The target is a POTRA domain of the outer membrane protein assembly factor BamA from Haemophilus influenzae.

Target sequence: AKLASLTFKGNESVSSSTLQEQMELQPDSWWKLWGNKFEGAQFEKDLQSIRDYYLNNGYAKAQITKTDVQLNDEKTKVNVTIDVNEG

Starting antibody Fv, with its heavy chain (HC) and light chain (LC) each numbered sequentially: VH: EVQLVQSGAEVKKPGSSVKVSCKASGGNFRRTNFSWVRQAPGQGLEWMGVINPAKGKTNYAQKFQGRVTITADESTSTAYMELSSLRSEDTAVYYCARHMFTKDGKQTIGYWGQGTLVTVSS VL: NFMLTQPHSVSESPGKTVTISCTRSSGSDDDYEFQWYQQRPGSAPTTVIYDNTDRPSGVPDRFSGSIDSSSNSASLTISGLKTEDEADYYCQSDDKDNSVPVFGGGTKLTVL

Predicted structure:
Amino acid sequence: AKLASLTFKGNESVSSSTLQEQMELQPDSWWKLWGNKFEGAQFEKDLQSIRDYYLNNGYAKAQITKTDVQLNDEKTKVNVTIDVNEG
Amino acid sequence: EVQLVQSGAEVKKPGSSVKVSCKASGGNFRRTNFSWVRQAPGQGLEWMGVINPAKGKTNYAQKFQGRVTITADESTSTAYMELSSLRSEDTAVYYCARHMFTKDGKQTIGYWGQGTLVTVSS
Amino acid sequence: NFMLTQPHSVSESPGKTVTISCTRSSGSDDDYEFQWYQQRPGSAPTTVIYDNTDRPSGVPDRFSGSIDSSSNSASLTISGLKTEDEADYYCQSDDKDNSVPVFGGGTKLTVL
């Protein structure tokens, strides 16, 4: 399935752009330059990169509180929401 | 914090080539695309192409297909644009532009270099 | 594919509000995602609005963006005009069918 969107919630201090920069996975892009296949193993690595970013930048109590991975009815696209609590 | 510093102005003869560099600082070089956009004197903005620096993948505007080559070097955080078979109408300021992420995680042009004047005259 | 049409020039007095329009030429089912760039004379463009309404860090909140899907258009609004706002302004949106960005022709803003 293709990654169609990636949205962050709860990141009051760290911008969504900064968090997205920590991830290899990127949504389906009409630019056709970035692989957009959703891969669970890479997603877990990307979540760890986000945790590392927060720790390295002074957010020792930050947590990823929820990950919502929603397939469309045709099972061709995935919409992802990542909820964080920055502590 | 994001900065893009381009190479200096060039004067070229018709039929030659030019290669412009764009050194990036701030942000994560490999995570965002870089576009090249030119502006002829007194004219608007004209997109030339884009590169994914992590994978080396490019997409070029049809007008420049066959004459433009865009590359990137992660080790120096530098993007390059080379334009061959220069003509007088290629006289323009050439900008590199670093993309930024939108709210849904996609990319769009965000940060601009200072520009490089390339003058093509006989 | 489509074109983006902007007025050639607009002018307004310091302290007032100006709106610069950007109209997409053809109907499309694509989402509207508009960017706005400011280019002062002799300078590189800078991004003042992206993703229709968002401001990069450092852009004052007197710059705002909006879209109107019924007229297939976007607008840049600058309130509290200052003389340093005198510049060319370009809108941009993406032609997703052809995988290319499209720029408007630019609008020269004069602050009198």

All structures and binding effects described here are computed predictions, not measurements.

## Variant 1: HC R98N

HC R98, in CDR-H3, has no consistent contact with the target. Does a short, neutral asparagine make a difference there?

Predicted affinity falls, and the starting design stays. HC N98 makes no lasting contact either, and the small rearrangements elsewhere do not explain the loss.

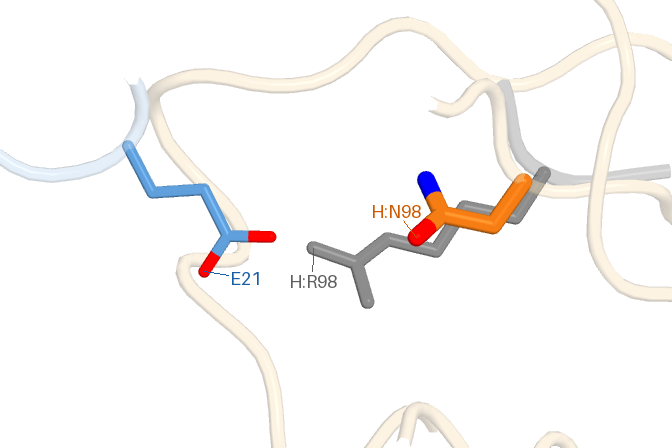
HC R98N near target E21, with the old side chain gray, the new one orange and the target residue blue. Throughout, dashed lines are the polar contacts of just the one model drawn; the description keeps to bonds found in a majority of the models.

## Variant 2: HC N52F + HC F101R + LC D94T + LC K96Y

HC N52 rests on target W34, HC F101 on target S17, Q20, E21 and Q26, and LC D94 on target W30, while LC K96 has no regular partner. What happens when all four change?

The variant ranks worse and is dropped. HC F52 adds target L33, and both new LC residues touch target W30. HC R101 hydrogen-bonds to target Q20 and Q26 but covers less of the patch. Losing the phenyl ring may be the cost, though no swap is isolated.

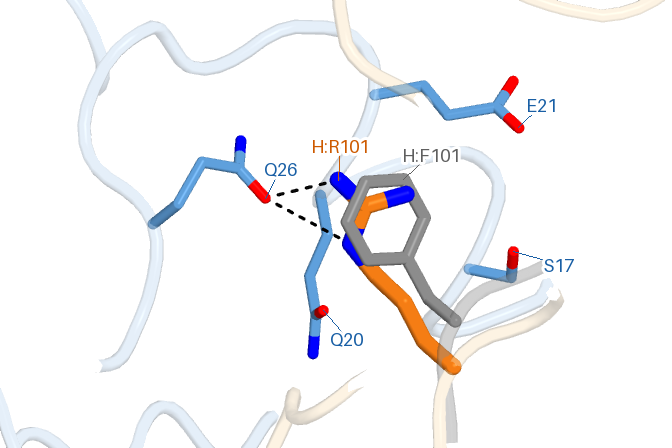
HC F101R with target S17, Q20, E21 and Q26.

## Variant 3: HC N28H + HC R30Y + HC R31Y + LC S99W

HC N28 hydrogen-bonds to target E21, both arginines form salt bridges with target E24, and LC S99 grazes target W30 and K32. How do aromatic rings compare?

Predicted affinity is about level, so nothing is kept. The salt bridges disappear, but HC H28 hydrogen-bonds to target Q22, HC Y31 lies along target Q22 to E24, and LC W99 meets target W30. Gains and losses may cancel.

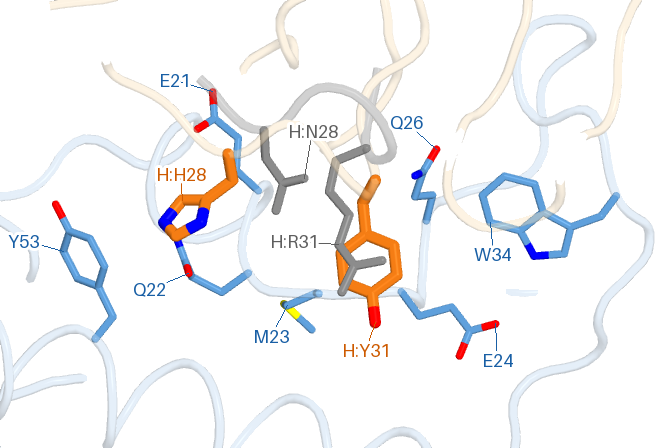
HC R31Y + HC N28H with target residues including E21, Q22, M23 and E24.

## Variant 4: LC D95L

LC D95, in CDR-L3, makes no sustained target contact. What comes of trading its charge for a hydrophobic leucine?

The variant ranks about the same and is set aside. LC L95 finds no partner either, which probably explains why its chemistry matters little.

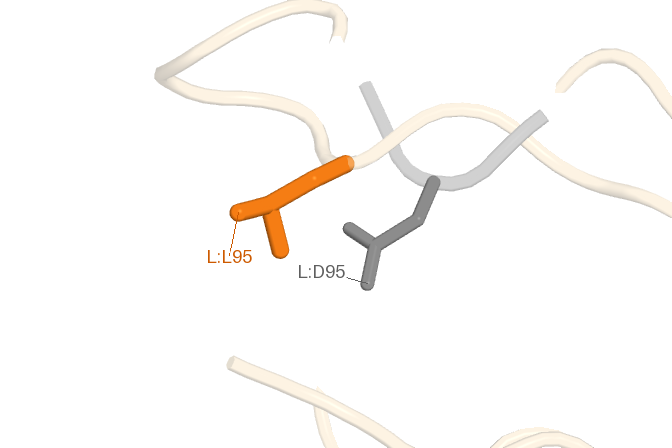
LC D95L, with no target residue close enough to draw.

## Variant 5: HC R31Y + HC H99L + HC F101Y + LC S99R

HC R31 bonds to target E24 and the nearby backbone, HC H99 touches target W31, HC F101 covers the patch around target Q20, and LC S99 brushes target W30 and K32. How does replacing them fare?

The modelled interaction is essentially unchanged, and the starting design remains. HC Y31 keeps its packing without arginine's side-chain bonds. HC L99 adds target K32, HC Y101 hydrogen-bonds to target Q26, and LC R99 bonds to the backbone of target W30, perhaps making up the difference.

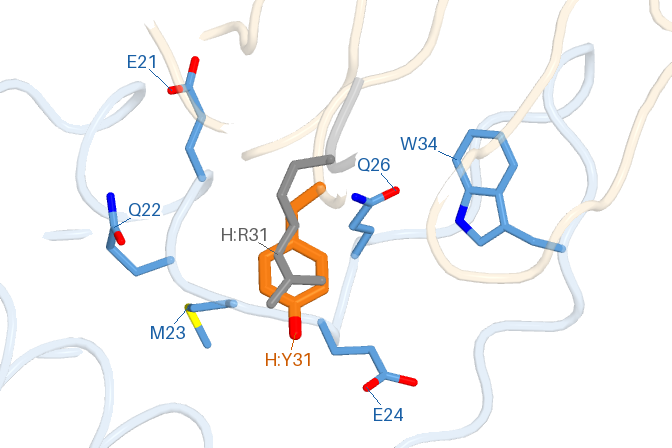
HC R31Y with target E21 to E24, Q26 and W34.

## Variant 6: HC V50Y + HC K57L + HC K103V + HC Q107M

HC V50 sits against target W31 and L33, and HC Q107 hydrogen-bonds to target Q26. HC K57 skims target L33, and HC K103 skims target L6 and T7. What do a larger ring and three nonpolar side chains do?

The variant comes out far behind in the prediction and is discarded. No reliable binding arrangement emerges, so contacts cannot identify the cause. Crowding by HC Y50 is one possibility.

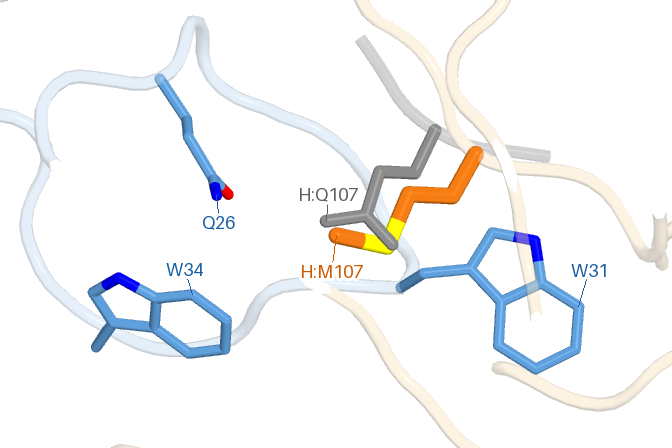
HC Q107M with target Q26, W31 and W34.

## Variant 7: HC R30V

HC R30 forms a salt bridge with target E24. What follows when a small, uncharged valine takes its place?

Predicted affinity rises, making this the best design so far. HC V30 has no persistent target contact, and HC R31 also loses its salt bridge to target E24. The contacts do not explain the gain, but they suggest these bridges are dispensable in this setting.

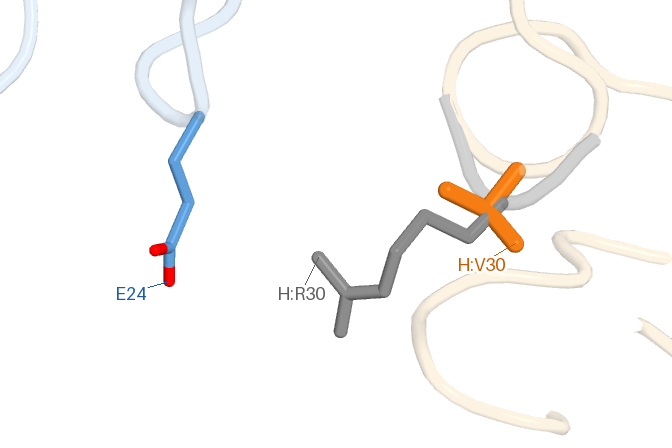
HC R30V with target E24.

## Variant 8: HC Q107Y + LC K96W

In the best design so far, HC Q107 hydrogen-bonds to target Q26 and LC K96 leans on target W30. How do aromatic side chains perform here?

The modelled interface improves, and both swaps are carried forward. The binder shifts, with HC Y107 packing against and hydrogen-bonding to target Q20, and LC W96 resting on target W30. The backbones of HC V30 and HC R31 now bond to target Q26 and Q20, respectively. Broad rings plausibly suit these surfaces, though this variant cannot divide the credit.

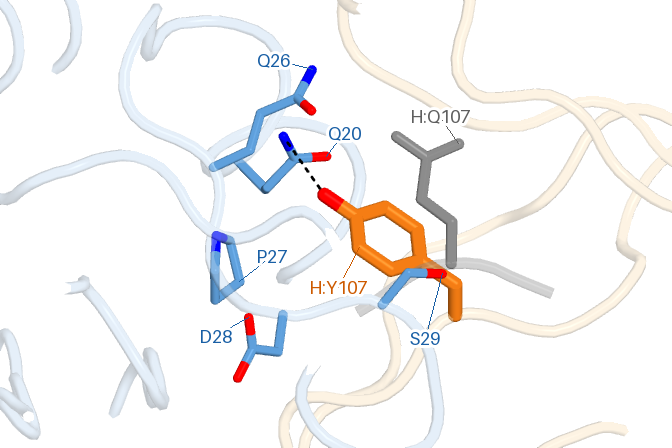
HC Q107Y with target Q20 and Q26 to S29.

## Variant 9: HC N33F + HC F101L

HC N33 only just reaches target W34. HC F101 now nestles among target L6, F8, S16, S17, Q20 and P27. What if the first position gains a ring and the second loses one?

Predicted affinity falls sharply, and neither swap is kept. HC F33 contacts target S29 and W34, while HC L101 loses target L6 and P27. Leucine may be too small for this partly hydrophobic pocket, although the added bulk of HC F33 could also contribute.

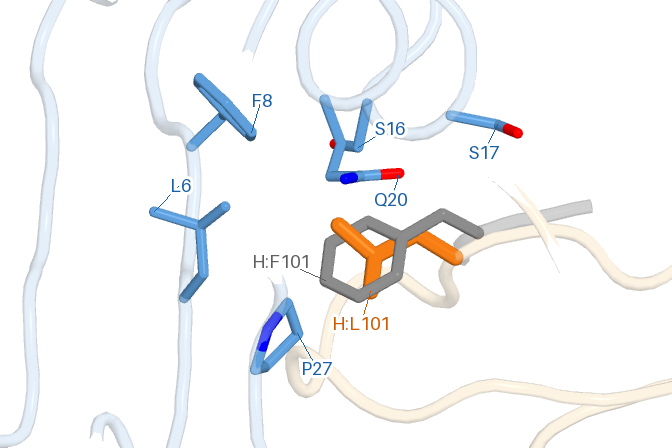
HC F101L with target L6, F8, S16, S17, Q20 and P27.

## Variant 10: HC N33S + HC N52Q + LC D95Y + LC S99L

HC N33 grazes target W34, HC N52 touches it and hydrogen-bonds to target Q26, and LC S99 hydrogen-bonds to target W31. LC D95 has no regular partner. Where does changing all four lead?

The variant ranks far worse and is dropped. Its placement on the target is uncertain, so the cause is too. Leucine cannot make serine's side-chain hydrogen bond, which might play a part.

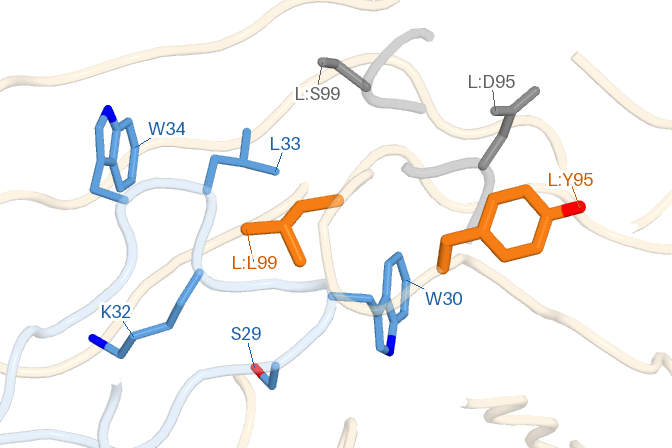
LC S99L + LC D95Y near target S29, W30 and K32 to W34, with the old binder laid onto the new pose.

## Variant 11: HC F101Y + LC W96K

HC F101 occupies the pocket by target L6 and F8, and LC W96 lies against target W30. What results from adding a hydroxyl to the first and restoring lysine at the second?

The modelled interaction gets much weaker, and the best design so far stands. No dependable pose is found. Either a polar group in the pocket or lost tryptophan packing could be responsible.

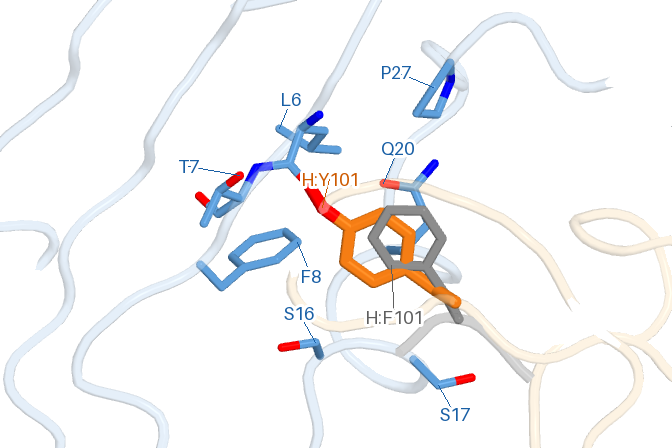
HC F101Y with target residues including L6, F8, S17 and P27.

## Variant 12: HC V30Y + HC R31Y + HC T102Y + LC D94V

The HC V30 backbone bonds to target Q26, and HC R31 bonds to the backbone of target E21, Q22 and M23. HC T102 skims target S16, and LC D94 touches target W30. How do three tyrosines and a valine fare?

The modelled interface deteriorates greatly, so the swaps are discarded. There is no trustworthy pose to interpret. HC R31Y appeared in two earlier variants with little net effect, so it cannot simply be blamed here.

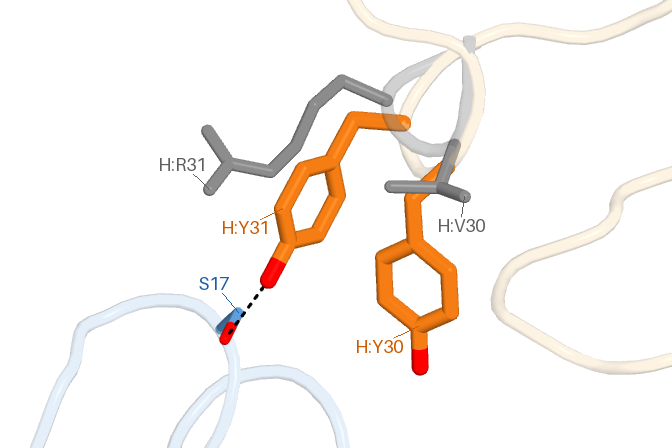
HC R31Y + HC V30Y near target S17, with the old binder superimposed on the new pose.

## Variant 13: HC F101Y

HC F101 contacts target L6, F8 and P27 on the hydrophobic side of its pocket. What does one extra hydroxyl do by itself?

Predicted affinity falls steeply, and phenylalanine stays. The binder can no longer be placed reliably, so this swap alone could account for variant 11. The pocket probably lacks room or a bonding partner for the hydroxyl. Variant 5 carried the same tyrosine with no net loss, but in a pose where the ring did not reach these hydrophobic residues.

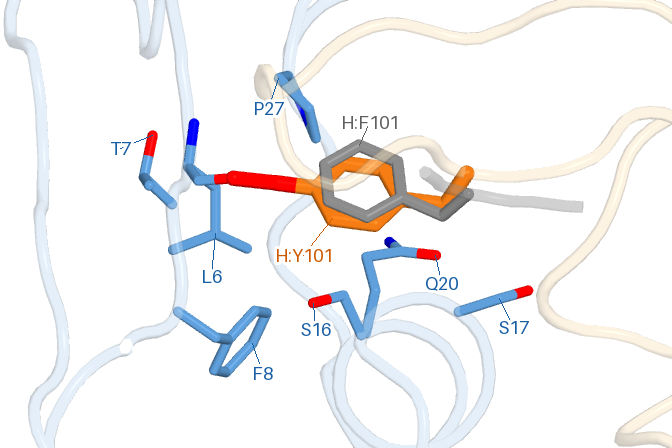
HC F101Y with target L6 to F8, S16, S17, Q20 and P27.

## Variant 14: HC N28K + HC V30R + HC D104T + LC D94Y

HC N28 now brushes target E21, HC V30 bonds to target Q26 through its backbone, HC D104 has no lasting contact, and LC D94 touches target W30. What is the effect of this more positively charged combination?

The modelled interaction gets stronger, and all four swaps join the best design so far. HC K28 hydrogen-bonds to target Q22, and HC R30 and HC R31 both form salt bridges with target E24. LC Y94 lies against target W30, while HC T104 remains unengaged.

Positive charge plausibly complements the acidic target E21 and E24. Yet removing HC R30 helped in variant 7, so either its value depends on the pose or the other swaps supply the gain.

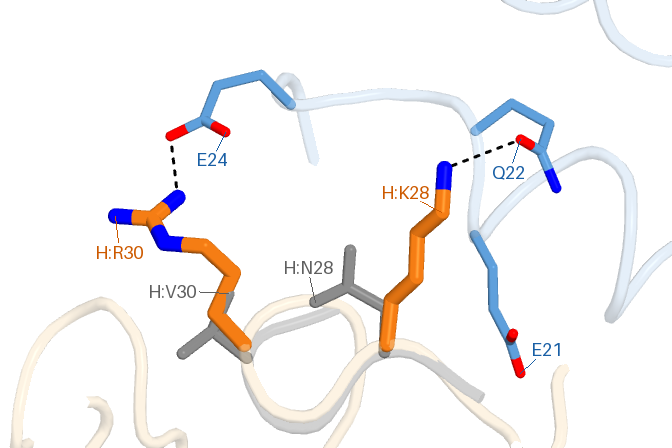
HC V30R + HC N28K with target E21, Q22 and E24.

## Variant 15: HC F101Y + HC Y107Q

HC F101 sits in its pocket. HC Y107 hydrogen-bonds to target Q20, lies against target Q20, P27 and S29, and bonds through its backbone to target W30 and W31. What happens when both change?

The variant comes out behind in the prediction and is not kept. The binder shifts, leaving HC Y101 against only target S17 and Q20, and HC Q107 with a backbone bond to target S29. Lost packing at both positions is a likely cause.

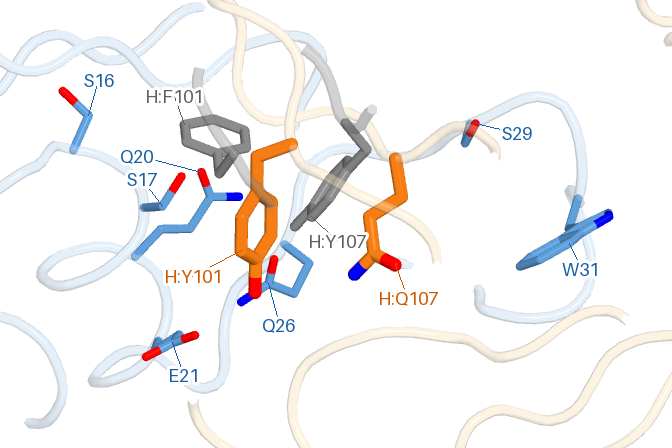
HC F101Y + HC Y107Q with target residues including S17, Q20, Q26 and S29.

## Variant 16: HC Y107Q

HC Y107 spans target Q20, P27 and S29. How does a return to glutamine fare with HC F101 left in place?

It ranks worse, so tyrosine stays. The pose shifts as HC Q107 hydrogen-bonds to target Q26 instead of Q20, and the ring's packing is lost. This single swap supports a role for the tyrosine itself, probably in bridging the target's helix and the loop that follows.

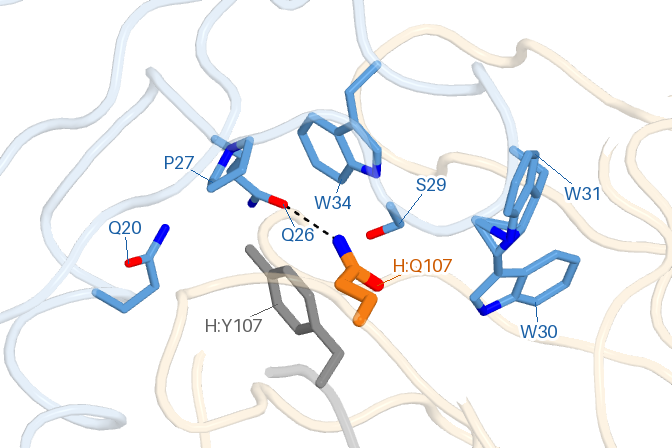
HC Y107Q with target residues including Q20, Q26, P27 and S29.

## Variant 17: HC N33I + LC N98Q

HC N33 now rests on target L33, and LC N98 lightly touches target K32. Does replacing these asparagines matter?

Predicted affinity holds about steady, and neither swap is adopted. HC I33 contacts target W31 instead, while LC Q98 has no consistent partner. One packing contact seems to substitute for another.

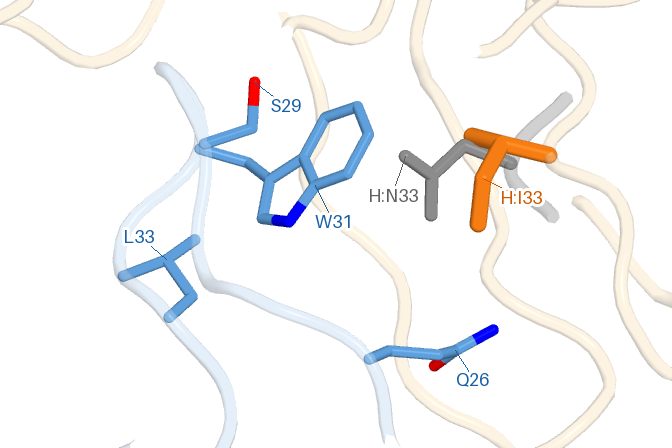
HC N33I with target Q26, S29, W31 and L33.

## What the predictions favor

The overall best is variant 14, which ranks far better than the start and has a confidently predicted interface. It carries HC N28K + HC D104T + HC Q107Y + LC D94Y + LC K96W, with HC R30 restored.

Final design: VH: EVQLVQSGAEVKKPGSSVKVSCKASGGKFRRTNFSWVRQAPGQGLEWMGVINPAKGKTNYAQKFQGRVTITADESTSTAYMELSSLRSEDTAVYYCARHMFTKTGKYTIGYWGQGTLVTVSS VL: NFMLTQPHSVSESPGKTVTISCTRSSGSDDDYEFQWYQQRPGSAPTTVIYDNTDRPSGVPDRFSGSIDSSSNSASLTISGLKTEDEADYYCQSYDWDNSVPVFGGGTKLTVL

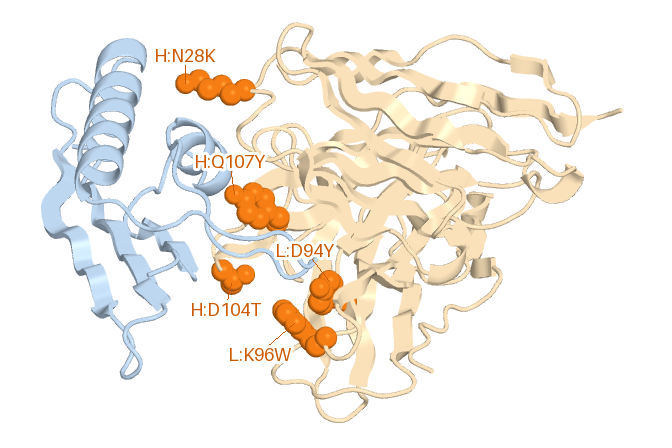
The whole final complex, with the target pale blue, the binder pale orange and side chains that differ from the start as orange spheres.

The predictions most clearly favor two aromatic residues in CDR-H3, each supported by a single swap. HC F101 supplies a nonpolar ring for the pocket bounded by target L6, F8 and P27. HC Y107 combines packing on target P27 and S29 with a hydrogen bond to target Q20.

Facing target E21 to E24, the favored design has long, positive hydrogen-bond donors: HC K28, HC R30 and HC R31. Their separate contributions are less certain, particularly for HC R30. Arginine is also preferred to asparagine at HC position 98, which ends up in a salt bridge with target E21. The target's tryptophan-rich loop is met by aromatic and nonpolar surfaces, with LC Y94 and LC W96 on target W30 and HC V50 on target W31 and L33, though these positions change only in combinations.

In this pose, the predictions argue against adding a hydroxyl to HC F101 or returning HC Y107 to glutamine. Combinations that put leucine or arginine at HC position 101, or a bulky ring at HC position 33 or 50, also lower predicted affinity.